# Nanobody design against Pseudomonas CheW

Target, the chemotaxis protein CheW (possibly one domain of it): MQILVFQLAEAAAALPTTAIRQVLPLLRLTRFPAAPAGVAGLMNLHGAAIPVVDVTAMSGGPAARARQDTRILLVDFTLPEGDSRPLGLVVEGVAGVRRVTAR

Starting nanobody (VHH): QVQLQESGGGLVQAGGSLRLSCAVSGSTFGISSLDWYRQAPGKQRELVASLVLGFLTFYADSVKGRFTITRDNAKNTVYLQMNSLKPEDTAVYYCHAVVLESIPTEEFVEYWGQGTQVTVSS

Predicted complex (target, then binder):
Amino acid sequence: MQILVFQLAEAAAALPTTAIRQVLPLLRLTRFPAAPAGVAGLMNLHGAAIPVVDVTAMSGGPAARARQDTRILLVDFTLPEGDSRPLGLVVEGVAGVRRVTAR
Amino acid sequence: QVQLQESGGGLVQAGGSLRLSCAVSGSTFGISSLDWYRQAPGKQRELVASLVLGFLTFYADSVKGRFTITRDNAKNTVYLQMNSLKPEDTAVYYCHAVVLESIPTEEFVEYWGQGTQVTVSS
């Protein structure tokens, strides 16, 4: 299987590439008042407002920094009623795609 | 290194429910994802549900709204709650993990359980 590798609070982390619709640059986000912890804001993608979460902040670390290798990963998540919605994930240190080693 | 052991499979009537368990043992440091796959006879193994980074969940379209992946950190156990089961859900279900290992060099390694049979009768 293939994974996208990035950094999470100074440790390497990965997502399966099959879970990722698109890798986007770090877009400007519209913040909203009283957003829950870990929510970075909304992005406008082709006229749709898509929520964006900061994966490092959700894991208890500091907010992701805007660096050349910071990206937004567009994924789907499943709502409790079973519907799928797009979600943006801000991740640092995107290093590229690797294949996992089989054991 | 990680060992994965599935349980909870069996025979169930269509419309019924089962809960699969995957006991995770060994070194659990560096686990990036814990996943459920399934393989029906004559078909390729497919991803069913994934728990990434301890909180992000993903599901195959065929199971959305019916299956739920959860984790009990105290028991180091991952669950797949399967509701509204259909004959098409009949397969061997596998627990799967992706782990960051740092020795001899940093790499992501996958581990598989032995599988548990789920049979859904019409």
């Amino acid at each position: 299987m293939q994974i996208l590798v990035f950094q999470l609070a100074e440790a390497a982390a990965a997502l399966p590439t099959t879970a990722i619709r698109q890798v986007l640059p770090l877009l400007r986000l519209t913040r909203f008042p009283a957003a829950p912890a870990g929510v970075a804001g909304l992005m406008n993608l082709h006229g749709a407002a898509i929520p964006v979460v900061d994966v490092t902040a959700m894991s208890g670390g500091p907010a992701a920094r805007a660096r050349q290798d910071t990206r937004i990963l567009l994924v789907d998540f499943t709502l409790p009623e079973g519907d799928s919605r797009p979600l943006g994930l801000v991740v640092e240190g995107v290093a590229g795609v690797r294949r996992v080693t089989a054991r | 290194q990680v060992q994965l052991q599935e349980s909870g499979g069996g025979l169930v009537q269509a419309g019924g429910s089962l809960r699969l368990s995957c006991a995770v043992s060994g070194s659990t440091f560096g686990i990036s994802s814990l996943d459920w796959y399934r393989q029906a006879p004559g078909k390729q193994r497919e991803l069913v549900a994934s728990l990434v980074l301890g909180f992000l969940t993903f599901y195959a379209d065929s199971v959305k709204g019916r299956f739920t992946i959860t984790r009990d950190n105290a028991k180091n156990t991952v669950y797949l709650q399967m509701n509204s089961l259909k004959p098409e859900d009949t397969a061997v279900y596998y627990c799967h993990a992706v782990v960051l290992e740092s020795i001899p060099t940093e790499e992501f390694v996958e581990y598989w359980g032995q599988g548990t049979q789920v049979t859904v009768s019409s």

The site is a largely hydrophobic surface made mostly of strands. The nanobody's CDR2 covers target F6, L15, A19, V55, V75 and L89, while S32 in CDR1 hydrogen-bonds to the backbone of target A14. CDR3 runs along target V100 to R103 and sets its F108 against target I3, V5 and A12 to A14.

All structures here are predictions, and outcomes come from scoring their interfaces, not from measurement. Numbering is sequential along each chain, with no antibody scheme. Each mutant is compared with the reference, the best design so far, which is initially the starting nanobody.

1. S32→Y + Y59→S + E106→Q + Y111→E is expected to reduce affinity sharply. In the reference, S32 bonds to the target backbone, Y59 and Y111 rest on target T78 and R103, and E106 grazes target A12 and R98. The mutant cannot be placed reliably, so its contacts are unknown. Crowding at position 32 and the removal of aromatic contacts are both plausible causes.

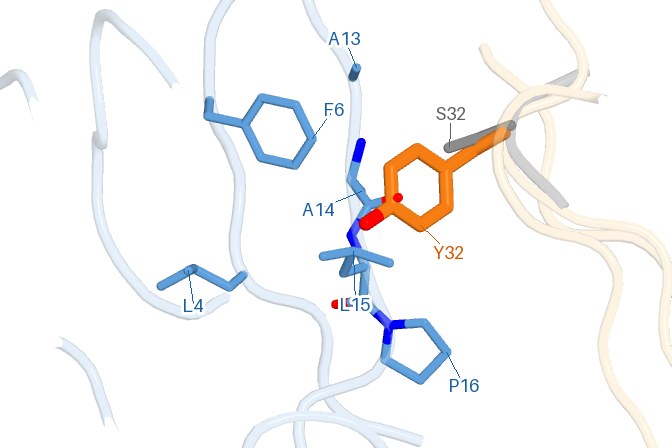
S32→Y, overlaid on the reference pose near target F6, A14 and L15, with the old side chain gray, the new one orange and target residues blue. Here and below, any dashes link polar atoms that lie close in one sampled model; only those that persist from model to model count as bonds in the text.

2. I103→R + Y111→R is superior by the score and becomes the reference. Binder position 111 in CDR3 trades packing against target R103 for a hydrogen bond to that residue's backbone. Binder position 103 has no stable contact before or after. Elsewhere, S32 and E110 gain packing, while the losses include F108's backbone bond to target T101. Neither substitution can be credited separately.

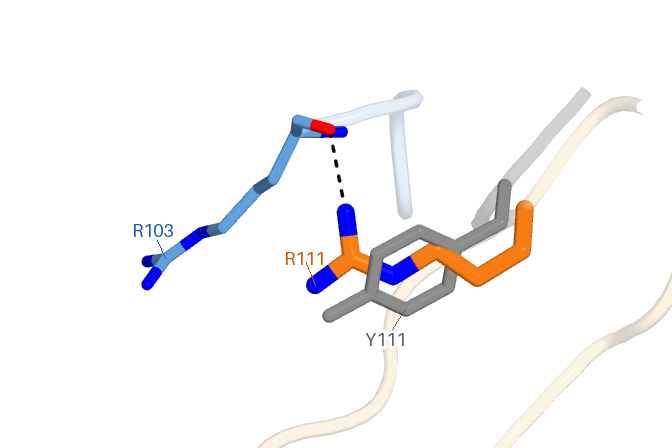
Binder Y111→R beside target R103.

3. S32→N + Y59→F is expected to enhance affinity, and both substitutions are carried forward. N32 keeps the hydrogen bond and packing at target A14. F59 still lies against target T78, so that contact apparently needs no hydroxyl. F108 regains its backbone bond to target T101, while V98 and E110 lose some packing. The substituted positions keep the same partners, and the contacts do not clearly explain the gain.

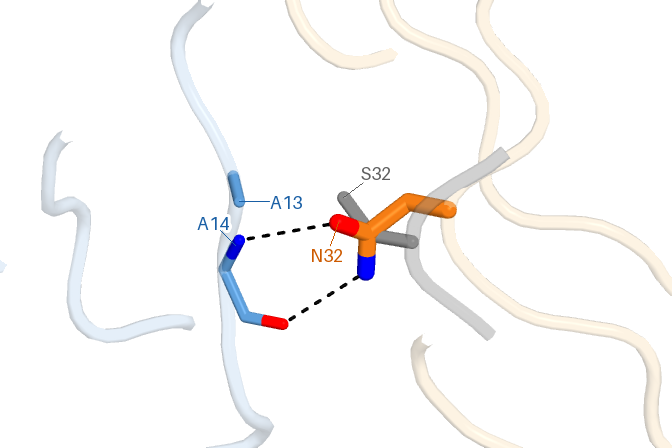
S32→N with target A13 and A14.

4. V52→S + E107→D leaves the score about level, and the reference stays. S52 in CDR2 only brushes target L15, but binder L53 and L56 now reach that residue and may compensate. The shorter D107 in CDR3 gives up packing against target T101 but keeps the salt bridge to target R103, suggesting that either acid can serve here.

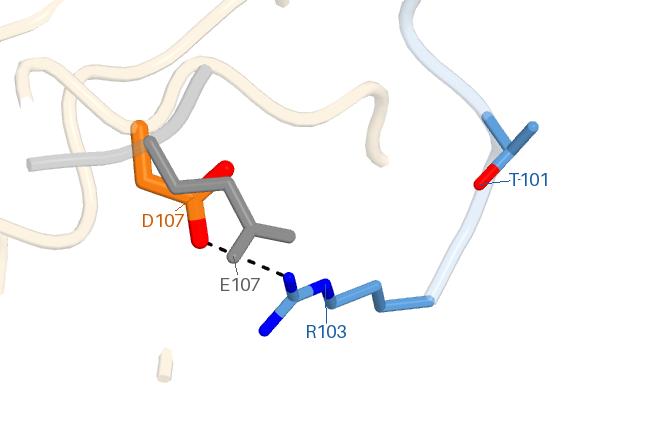
E107→D with target T101 and R103.

5. N32→H + L53→D + F59→I + F108→L is far inferior by the score, with no dependable binding geometry. In the reference, N32 meets target A14, L53 meets target F6 and F59 meets target T78. Aspartate would put a charge against the F6 ring, and leucine may fill the hydrophobic patch under F108 less well. Any of the substitutions could contribute.

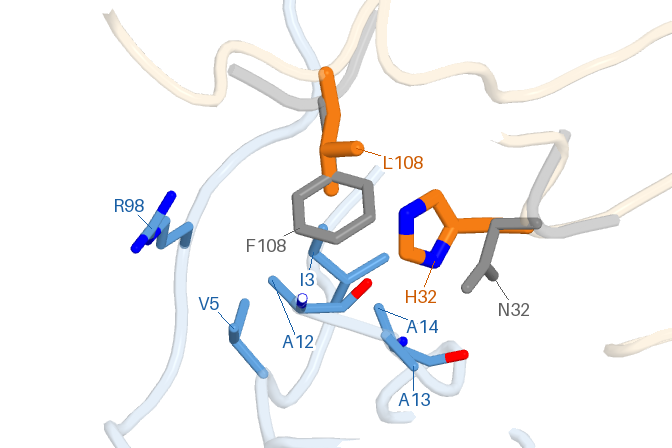
F108→L and N32→H, overlaid on the reference pose near target I3, V5 and A12 to A14.

6. With F108→N + E110→T, predicted affinity falls steeply and the complex becomes uncertain. Both original CDR3 residues form backbone hydrogen bonds with target T101, and E110 also lies against target V100 and A102. The replacements could in principle make those bonds. A likelier problem is that small, polar asparagine cannot replace a phenyl ring on a nonpolar surface.

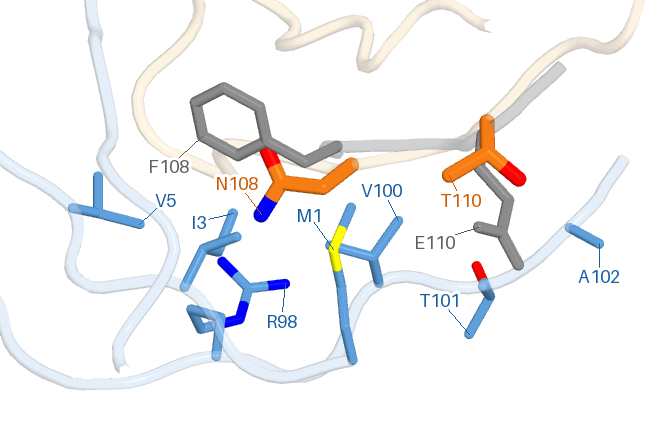
F108→N and E110→T with target I3, V5 and V100 to A102.

7. L56→Y + F108→H is much inferior by the score, and no reliable placement emerges. Histidine keeps a ring at position 108 but is smaller and more polar, probably a poor match for target I3 and V5. In CDR2, tyrosine may be too bulky where L56 meets target L89.

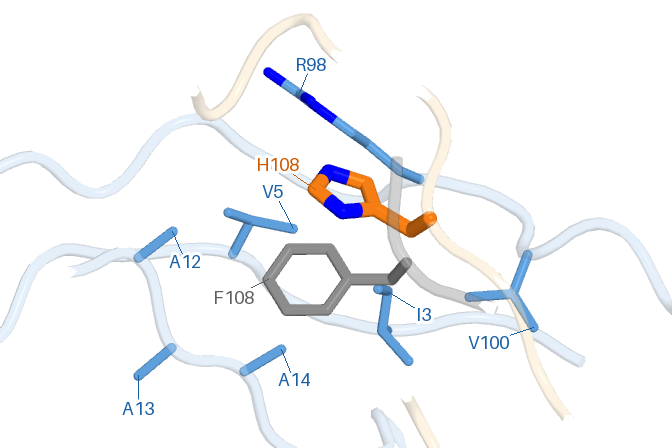
F108→H with target I3, V5 and A12 to A14.

8. F58→L + L100→G + E107→K + F108→Y is expected to reduce affinity greatly. With no trustworthy model of the mutant complex, only the old contacts offer clues. F58 covers target A19 and V75, and L100 covers target A12; both side chains shrink. Lysine puts a positive charge where E107 pairs with target R103, and Y108 brings a hydroxyl to a nonpolar patch.

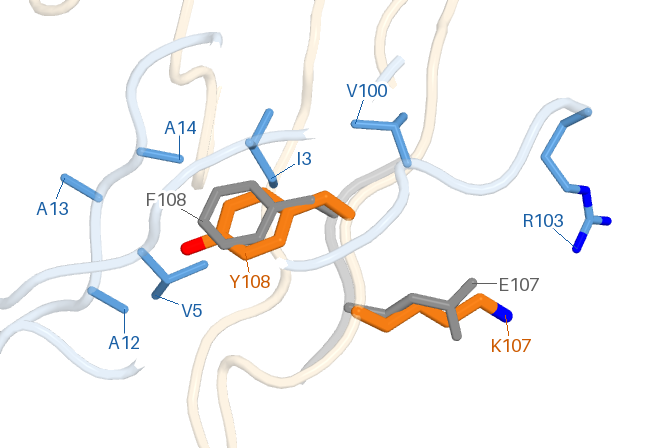
F108→Y and E107→K with target I3, V5, A12 to A14 and R103.

9. V98→I + E107→P + F108→L + E110→Q, all in CDR3, scores far below the reference and has no settled pose. V98 only skims target M1 and V100, whereas the other original residues all engage target T101. Proline cannot form the salt bridge of E107 and may distort this stretch of backbone, while leucine again removes the F108 ring.

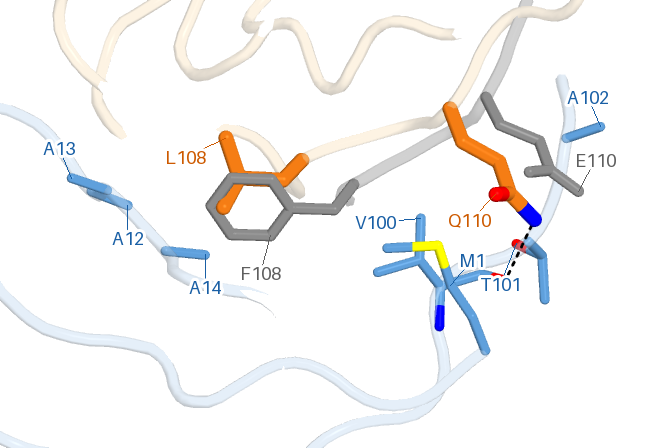
F108→L and E110→Q with target A12 to A14 and V100 to A102.

10. L100→Y + E110→G is expected to leave affinity essentially unchanged and is not kept. Y100 reaches target A11 as well as A12, and L53 gains contacts with target L8 and A13. G110 loses the packing against target V100 and A102 but retains the backbone bond to target T101. The backbone may therefore matter more than the side chain at position 110, although the gains elsewhere could mask a cost.

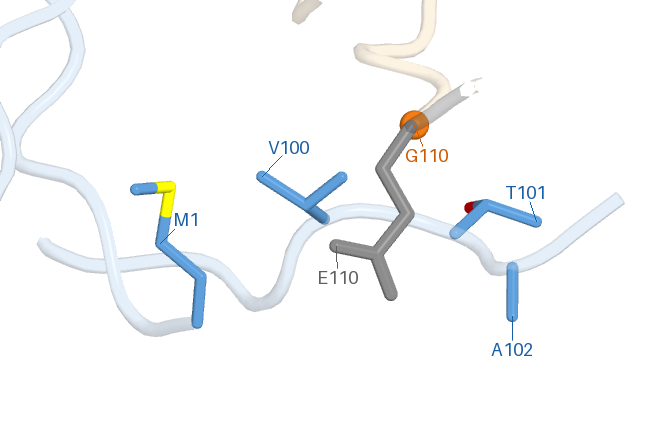
E110→G with target M1, V100, T101 and A102.

11. For F55→L + L56→I + F58→V + V109→P, a large reduction in affinity is expected, and the binding mode is unresolved. In the reference, the substituted CDR2 residues cover target V55, M58, L89, A19 and V75. Their replacements remain hydrophobic, which hints that size and shape matter too. Alternatively, proline may disturb CDR3 where V109 touches target T101.

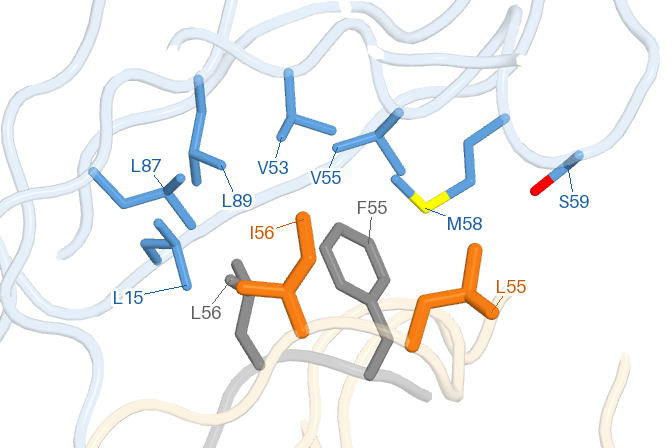
L56→I and F55→L with target L15, V55, M58, L87 and L89.

12. L53→Y + F59→M + E106→S + F108→V is markedly inferior by the score and cannot be positioned with confidence. Valine is probably too short to span target I3, V5 and A12 to A14 as F108 does. The side chains facing target F6 and T78 also change, as does the lightly engaged E106, so the cause is not isolated.

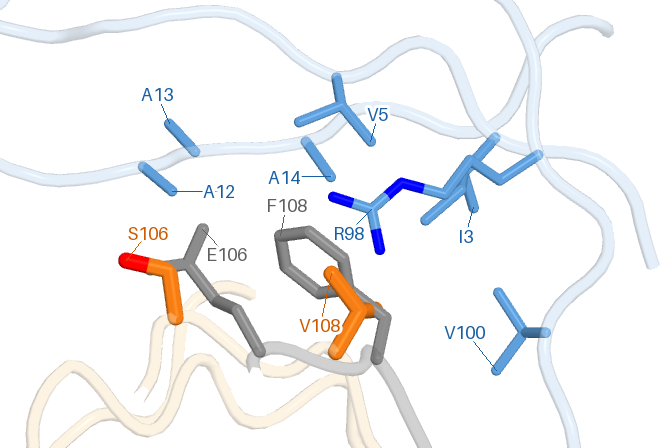
F108→V and E106→S with target I3, V5, A12 to A14 and R98.

13. N32→K + L53→Y + F55→G + E106→S is expected to reduce affinity severely. No credible pose is found even though F108 is intact. Glycine removes the ring that meets target V55 and M58. Lysine may be too long for the place N32 occupies beside target A14, and tyrosine may crowd target F6.

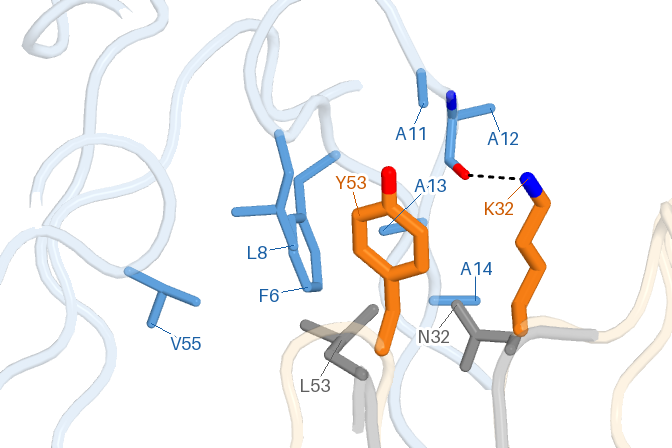
L53→Y and N32→K with target F6, L8 and A11 to A14.

14. N32→R + V98→I + E106→D + R111→T is far inferior by the score, again without a reliable complex. V98, E106 and R111 make only glancing contacts in the reference, whereas N32 bonds directly to target A14. Suspicion thus falls on the bulky arginine, in line with the mutants carrying tyrosine, histidine or lysine there, though none tests position 32 alone.

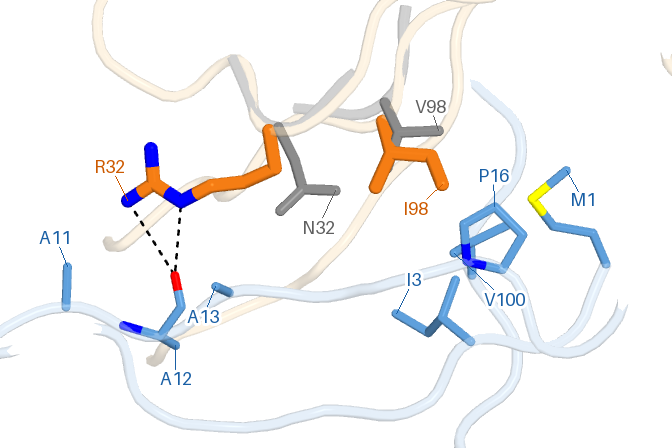
N32→R and V98→I with target M1, I3, A11 to A13, P16 and V100.

15. N32→S + R103→I + P104→E + R111→Y brings a large drop in predicted affinity. S32 keeps the hydrogen bond to target A14 but loses the packing there, and E107 loses its salt bridge to target R103. Y111 lies against that arginine again, and V52, H96 and E106 gain contacts. Binder positions 103 and 104 have no persistent contact before or after. These mixed changes do not readily explain the size of the drop.

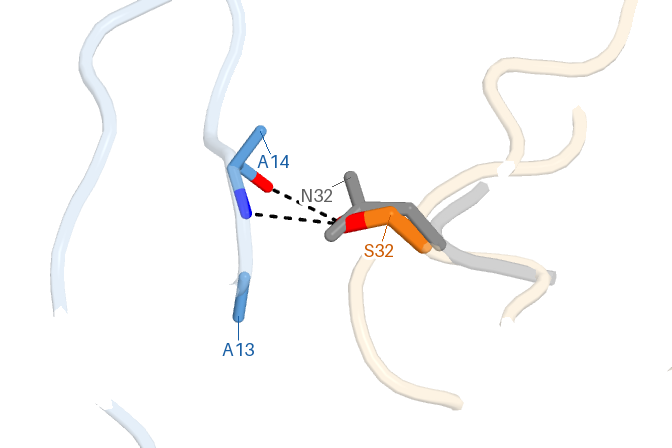
N32→S with target A13 and A14.

16. F29→D + L56→V + P104→E + R111→Y is superior by the score and becomes the reference. The smaller V56 contacts target L15 and V75 in place of L89, and Y111 rests on target R103. D29 and E104 make no lasting contact. Binder Y37, L47 and V52 gain target M1, T18 and P16, respectively, while contacts from F55, F59 and K64 are lost, suggesting a shift in seating. Mutant 15 shares P104→E and R111→Y, so its drop may stem from N32→S or R103→I, unless the other substitutions here compensate.

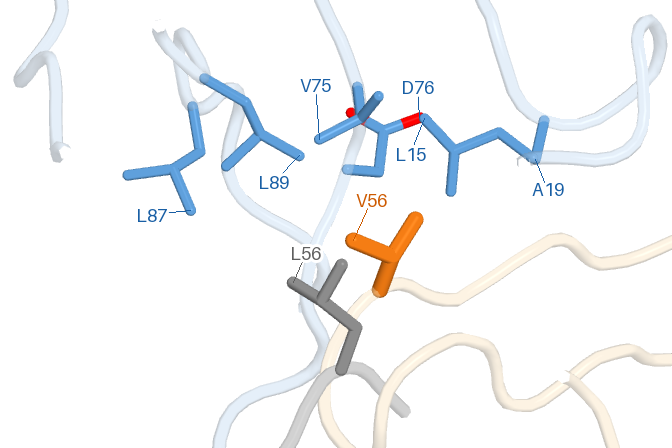
L56→V with target L15, A19, V75, L87 and L89.

The best design overall is mutant 16: QVQLQESGGGLVQAGGSLRLSCAVSGSTDGINSLDWYRQAPGKQRELVASLVLGFVTFFADSVKGRFTITRDNAKNTVYLQMNSLKPEDTAVYYCHAVVLESRETEEFVEYWGQGTQVTVSS

It differs from the start by F29→D + S32→N + L56→V + Y59→F + I103→R + P104→E, with position 111 back to tyrosine. It is far superior to the start by the score, and its interface is predicted with confidence.

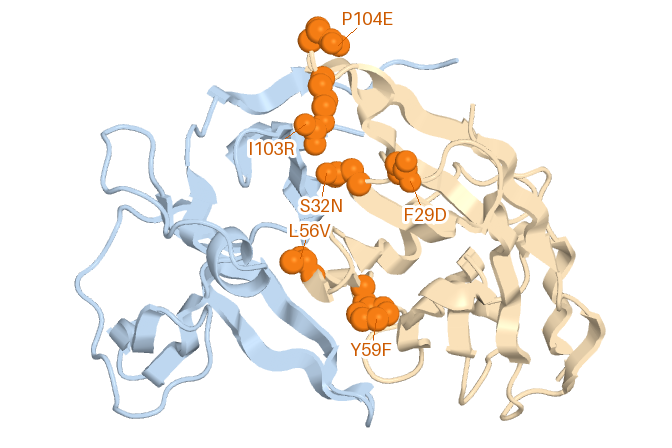
The final complex, with the target pale blue, the binder pale orange and side chains that differ from the start as orange spheres.

In CDR3, the predictions favor phenylalanine at binder position 108, against target I3, V5 and A12 to A14. Every mutant replacing it scores far lower, although each also carries other substitutions. They also favor backbone pairing of binder positions 108 and 110 with target T101, and acidic side chains near the target's arginines. In the final model, E101 pairs with target R103 and E106 with target R98. Binder positions 100, 110 and 111 appear to allow some choice of side chain.

Elsewhere, the predictions favor a compact hydrogen-bonding residue at binder position 32 facing target A14, with asparagine in the best designs. The preferred CDR2 face is hydrophobic: L53 against target F6, rings at 55 and 58, and valine or leucine at 56, with T57 hydrogen-bonding to target D76 and T78. The features to avoid, all inferred from combined substitutions, are bulky residues at 32, charge or extra bulk at 53, loss of phenylalanine at 55, 58 or 108, a positive charge at 107, and proline on either side of F108.